Q: Which surface of the target does this nanobody cover?

A: It lies along a strand of bacterial ATPase P and reaches over the neighbouring loop and helix. The structures and all effects on binding are a model's predictions, plausible but unmeasured.

Q: Both chains are numbered sequentially, with no antibody numbering scheme.

The target is: MLEIDIPGFGPVVLDHLVSDFTGTLSVGGRLLPAVKEHLNGIAEFLKVHILTADTFGMAYAELKDVNCIIQILSGDDHDIQKEEYIRGLGAEHVVAFGNGKNDRRMLKAARIGIAVSEGEGCAVDALTASDIHVRSALDGLNLLLNPKRCKATLRF

The starting nanobody is: QLQLVESGGGLVQAGGSLRLSCTASGFTGLMGWFRQGPGKEREFVASIIYDGSDIYYADSVKGRFTISRDNAKNTLYLQMNSLKSEDTAVYYCAASDSVNINGGRRLSDFSYWGKGTRVTVSS

Binder Asp54 rests against target Tyr60, hydrogen-bonds to it, and forms a salt bridge with target Lys64. Does D54A strengthen binding over the start?

A: No, predicted binding weakens, and the candidate has no reliable placement on the target. Alanine lacks the carboxylate behind both polar contacts, which probably explains the loss.

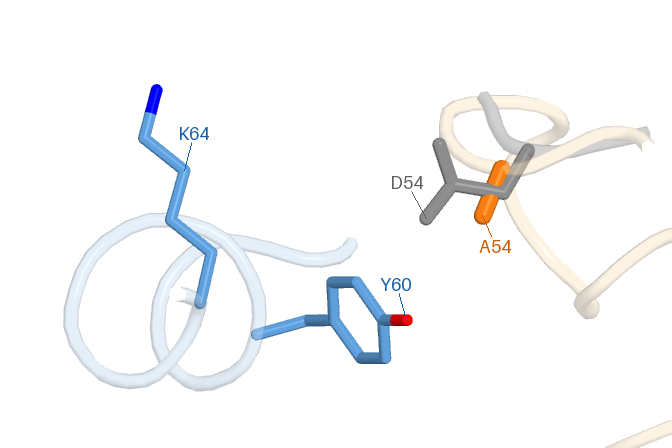
D54A is shown with the old side chain in gray, the new one in orange, and target Tyr60 and Lys64 in blue. These views use one predicted model apiece and draw its polar contacts as dashes; the text counts only contacts that most of the models share.

Q: D54Y puts an aromatic ring beside those same two residues. Is binding increased, decreased or unchanged?

A: Decreased, in the prediction, with no dependable pose. Since a small and a large replacement both lose ground, aspartate's own polar chemistry seems to matter here.

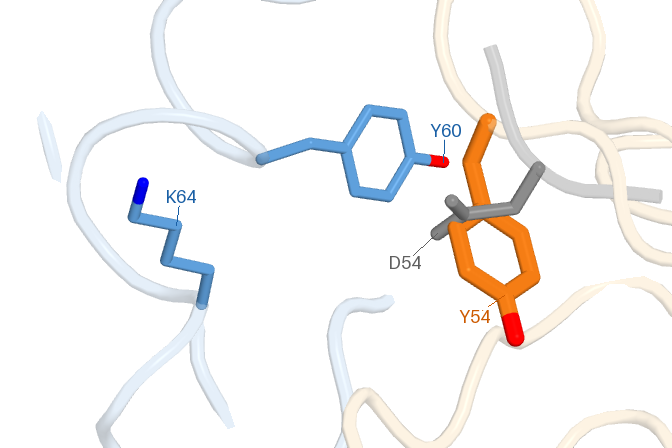
D54Y is shown beside target Tyr60 and Lys64.

Q: Binder Asp97 makes a backbone-to-backbone hydrogen bond with target Ile72. Would D97K be a stronger or a weaker candidate?

A: Weaker, the model suggests, and its contacts are uncertain. Lysine has the same backbone, so its length or positive charge may be the difficulty.

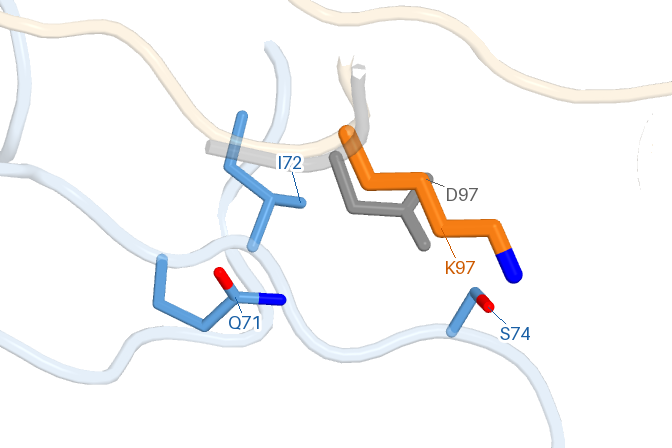
D97K appears with target Gln71, Ile72 and Ser74.

Q: Binder Ile101 nestles among target Tyr60, Lys64, Cys68 and Ile70, and its backbone bonds to that of Cys68. Does I101D bind more strongly than the running best?

A: No, binding is expected to weaken, and no trustworthy pose emerges. Tucking a charge into this partly nonpolar site is probably costly.

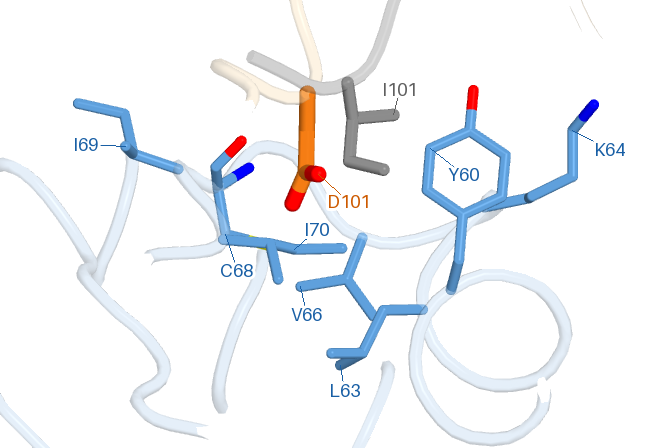
I101D is overlaid on the earlier design's pose, near target Tyr60, Lys64, Cys68 and Ile70.

Q: Binder Ile49 only grazes target Tyr60. How would you classify the effect of I49M?

A: As a decrease in predicted binding, with the placement left unsettled. So faint an original contact does not explain the result.

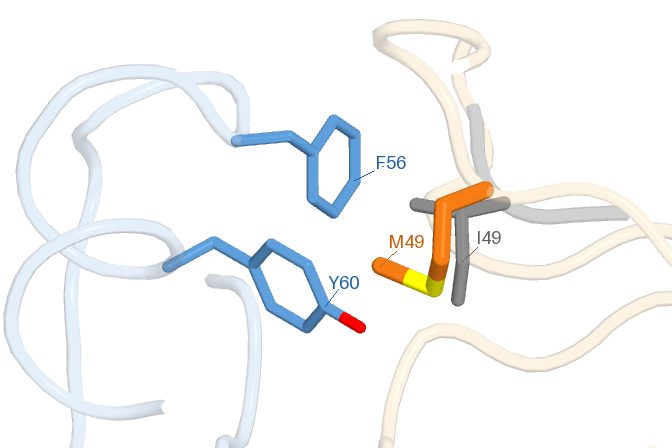
I49M is drawn with target Phe56 and Tyr60.

Q: Binder Val99 leans on target Tyr60 and pairs its backbone with target Ile70. Is V99E the stronger or the weaker candidate?

A: The weaker, by prediction, with no convincing pose. Glutamate likely makes a poor substitute for a small hydrophobic group against the ring.

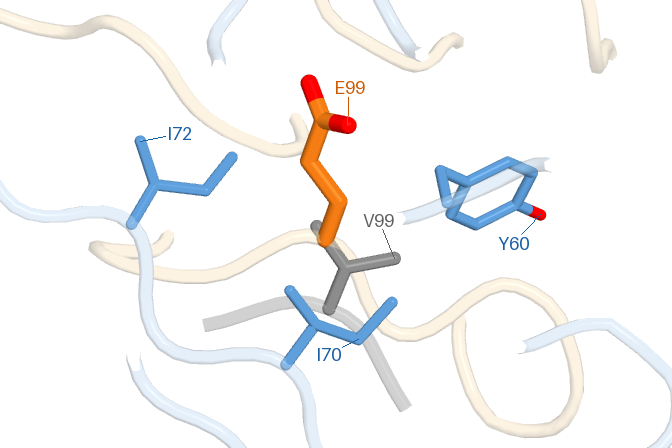
V99E is laid onto the earlier design's pose beside target Tyr60, Ile70 and Ile72.

Q: Binder Asn102 just brushes target Lys64. Does N102L improve on the running best?

A: No, modelled binding weakens and the pose is uncertain. Leucine gives up a polar amide, though the original contact offers little explanation.

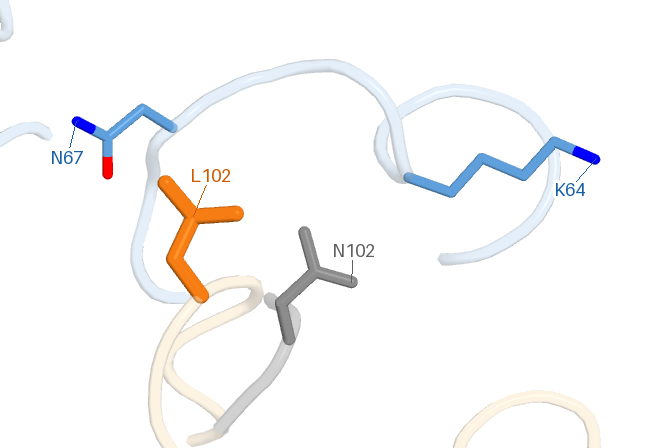
N102L is shown near target Lys64 and Asn67.

Q: Binder Ser98 hydrogen-bonds to target Gln71. Does S98R leave binding increased, decreased or unchanged?

A: Decreased, according to the model, which cannot place it reliably. Arginine may be too large where the binder's loop runs close along the target's strand.

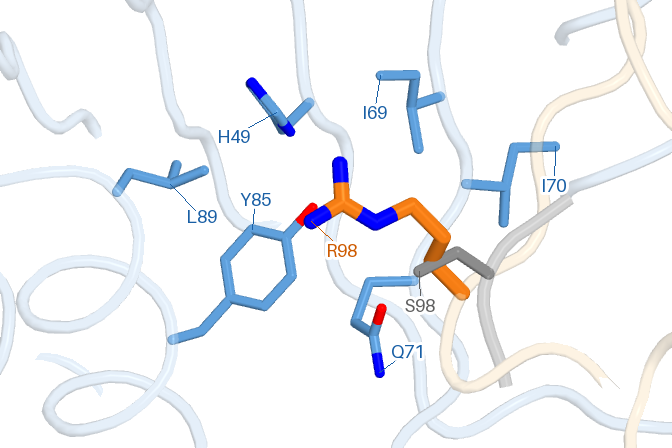
S98R is overlaid on the earlier design's pose, with target residues including Ile69, Gln71 and Tyr85.

Q: Binder Gly29 scarcely reaches target Ile72. Would G29I make a stronger or a weaker candidate?

A: Neither; its predicted binding is about the same. The new side chain does pack against Ile72. Meanwhile, binder Asp97 gains a hydrogen bond to target Gln71, and binder Ser98 trades its own for packing. These changes apparently bring no net benefit, so the start remains the running best.

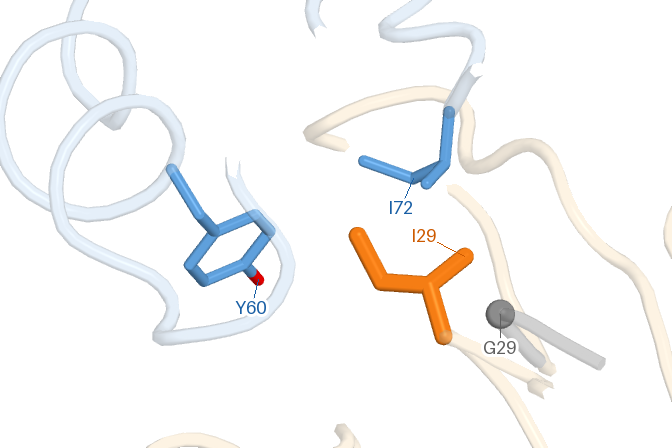
G29I appears beside target Tyr60 and Ile72.

Q: Back at binder Val99, which sits against target Tyr60, does V99F bring stronger binding?

A: No, computed binding falls, and there is no dependable pose. Hydrophobicity alone seems insufficient, perhaps because the ring crowds the backbone pairing with target Ile70.

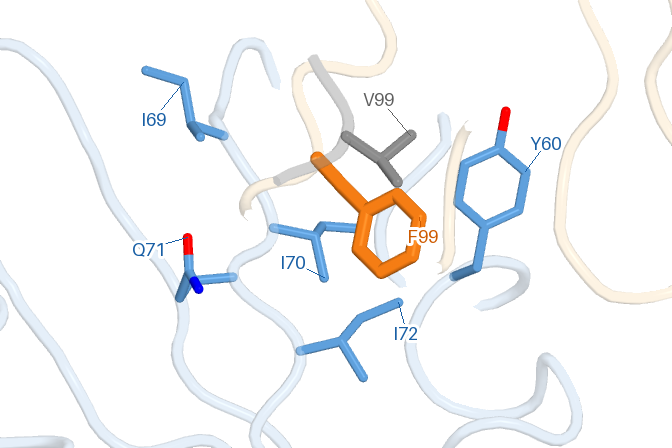
V99F is laid onto the earlier design's pose, with target Tyr60 and Ile69 through Ile72.

Q: How would you classify V99Y, which replaces that same valine with a hydroxyl-bearing ring?

A: Predicted binding decreases, and the placement is again doubtful. Glutamate, phenylalanine and tyrosine all trail valine, suggesting a need for a compact, nonpolar side chain suited to a strand.

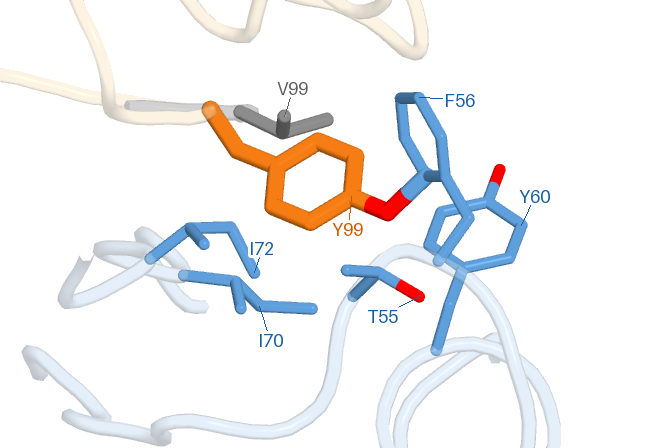
V99Y is drawn with target Thr55, Phe56, Tyr60, Ile70 and Ile72.

Q: I101T replaces the binder isoleucine lying among target Tyr60, Lys64, Cys68 and Ile70. Stronger or weaker?

A: Much stronger, by prediction, and it becomes the running best. Threonine loses the contact with Tyr60 but keeps the packing against Lys64 and Ile70 and the backbone bond to Cys68. It adds hydrogen bonds to the backbone of target Val66 and Cys68, while binder Ser98 shifts from bonding with target Gln71 to packing against it.

Threonine branches like isoleucine, so it probably preserves enough of the fit while its hydroxyl satisfies backbone groups in the target's loop. Aspartate is polar too, but it carries a charge and lacks the methyl group for packing.

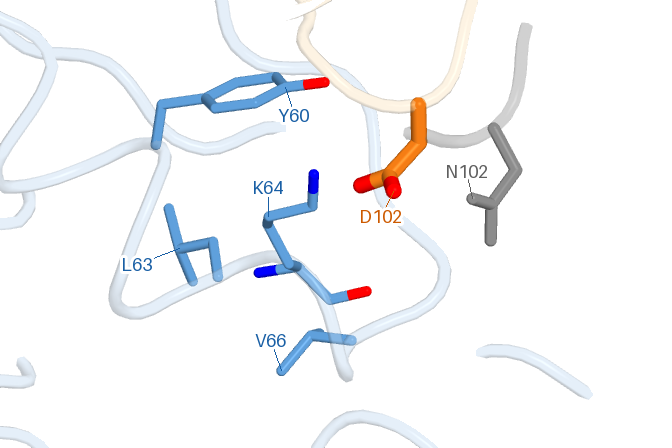
N102D is overlaid on the earlier design's pose.

Q: Taken in order, N102D comes just before that threonine swap, and so is compared with the start, where binder Asn102 lightly touches target Lys64. Does it strengthen binding?

A: No, predicted binding weakens, with no reliable pose. A nearby lysine does not guarantee a useful salt bridge, and both swaps here suggest a preference for the neutral amide. Of these two candidates, only I101T is carried forward.

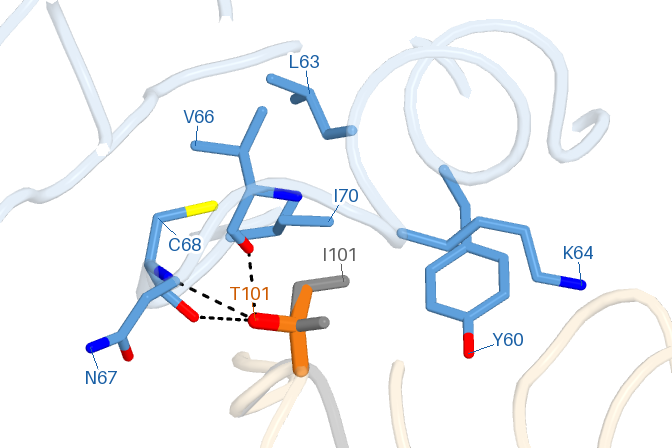
I101T is shown among target Tyr60, Lys64, Val66, Cys68 and Ile70.

Q: With Thr101 in place, D97N changes the binder residue whose backbone pairs with target Ile72. Is binding increased, decreased or unchanged?

A: Increased, in the model, so the running best now carries both swaps. Asn97 keeps the backbone bond and also packs against Ile72. Binder Ser98 regains its hydrogen bond to target Gln71, and Thr101 settles against target Cys68. A neutral side chain of similar shape probably sits more comfortably beside isoleucine than either aspartate or lysine.

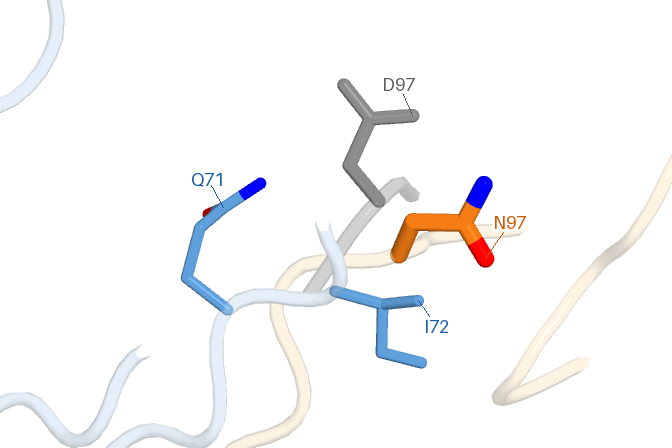
D97N appears with target Gln71 and Ile72.

Q: Would N97T, replacing that asparagine against target Ile72, be stronger or weaker than the running best?

A: Far weaker, the prediction says. Thr97 only skims target Gln71 and Ile72, and the backbone bond is gone. Binder Ser98 exchanges its bond to Gln71 for packing, and binder Thr101 stops packing against target Cys68. New contacts from binder Asp51 to target Phe56 and binder Asn102 to target Asn67 do not compensate. Neutrality is apparently not enough, and branching beside the backbone may disturb the pairing here.

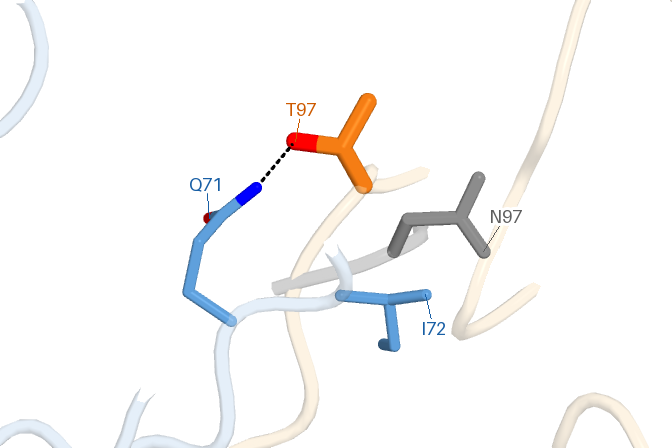
N97T is drawn beside target Gln71 and Ile72.

Q: Binder Ser98 hydrogen-bonds to target Gln71 in the running best. Does S98L bring stronger binding?

A: No, predicted binding drops sharply, and no credible pose results. Leucine removes the hydroxyl and adds bulk, as arginine does, so this position likely suits a small polar residue.

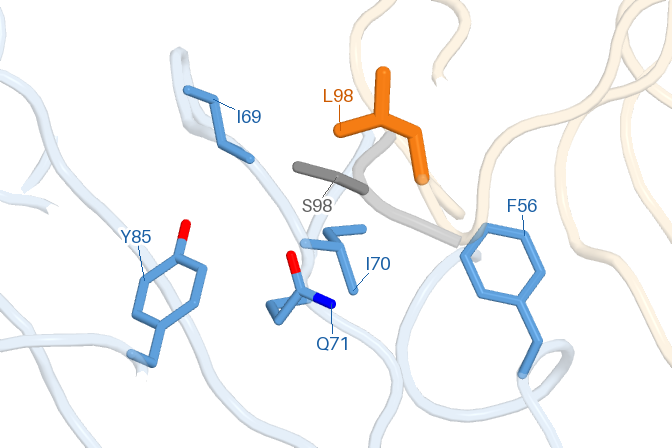
S98L is overlaid on the earlier design's pose, with target residues including Ile69, Gln71 and Tyr85.

Q: Which candidate is best overall?

A: The one carrying I101T and D97N, which is predicted to bind far better than the start and has a confidently modelled interface.

Its sequence is: QLQLVESGGGLVQAGGSLRLSCTASGFTGLMGWFRQGPGKEREFVASIIYDGSDIYYADSVKGRFTISRDNAKNTLYLQMNSLKSEDTAVYYCAASNSVNTNGGRRLSDFSYWGKGTRVTVSS

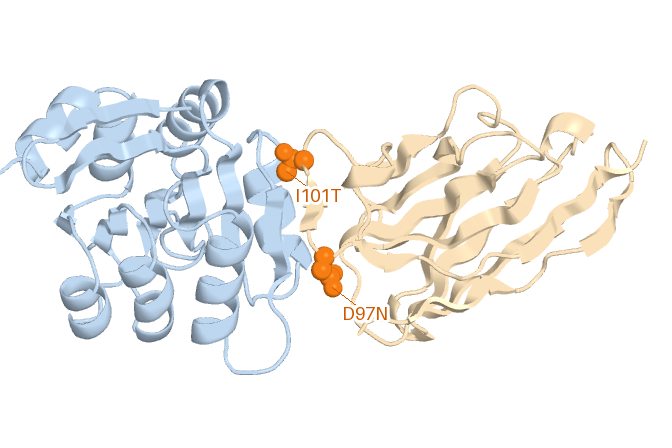
The whole final complex shows the target in pale blue and the binder in pale orange, with the side chains changed by D97N and I101T as orange spheres.

Q: What does this target want from a binder?

A: The predictions favor a loop that pairs backbone to backbone with the target, joining binder positions 97, 99 and 101 to target Ile72, Ile70 and Cys68. Along that loop they prefer a neutral amide at 97, a small serine at 98 for target Gln71, and a compact valine at 99 against target Tyr60. At 101 they prefer threonine, which both packs and bonds to the target's backbone, and at 102 asparagine, which bonds to target Asn67 in the best design.

Outside that loop, they favor keeping binder Asp54 bonded to target Tyr60. Further packing comes from binder Phe27, Ile49, Tyr50 and Asn100, against target Ile72, Tyr60, Phe56 and Ile69 respectively.

They disfavor charge at 97, 99 or 101, bulky side chains at 98 or 99, and threonine at 97. Modest side chains that leave the backbones free to pair appear to suit this surface best.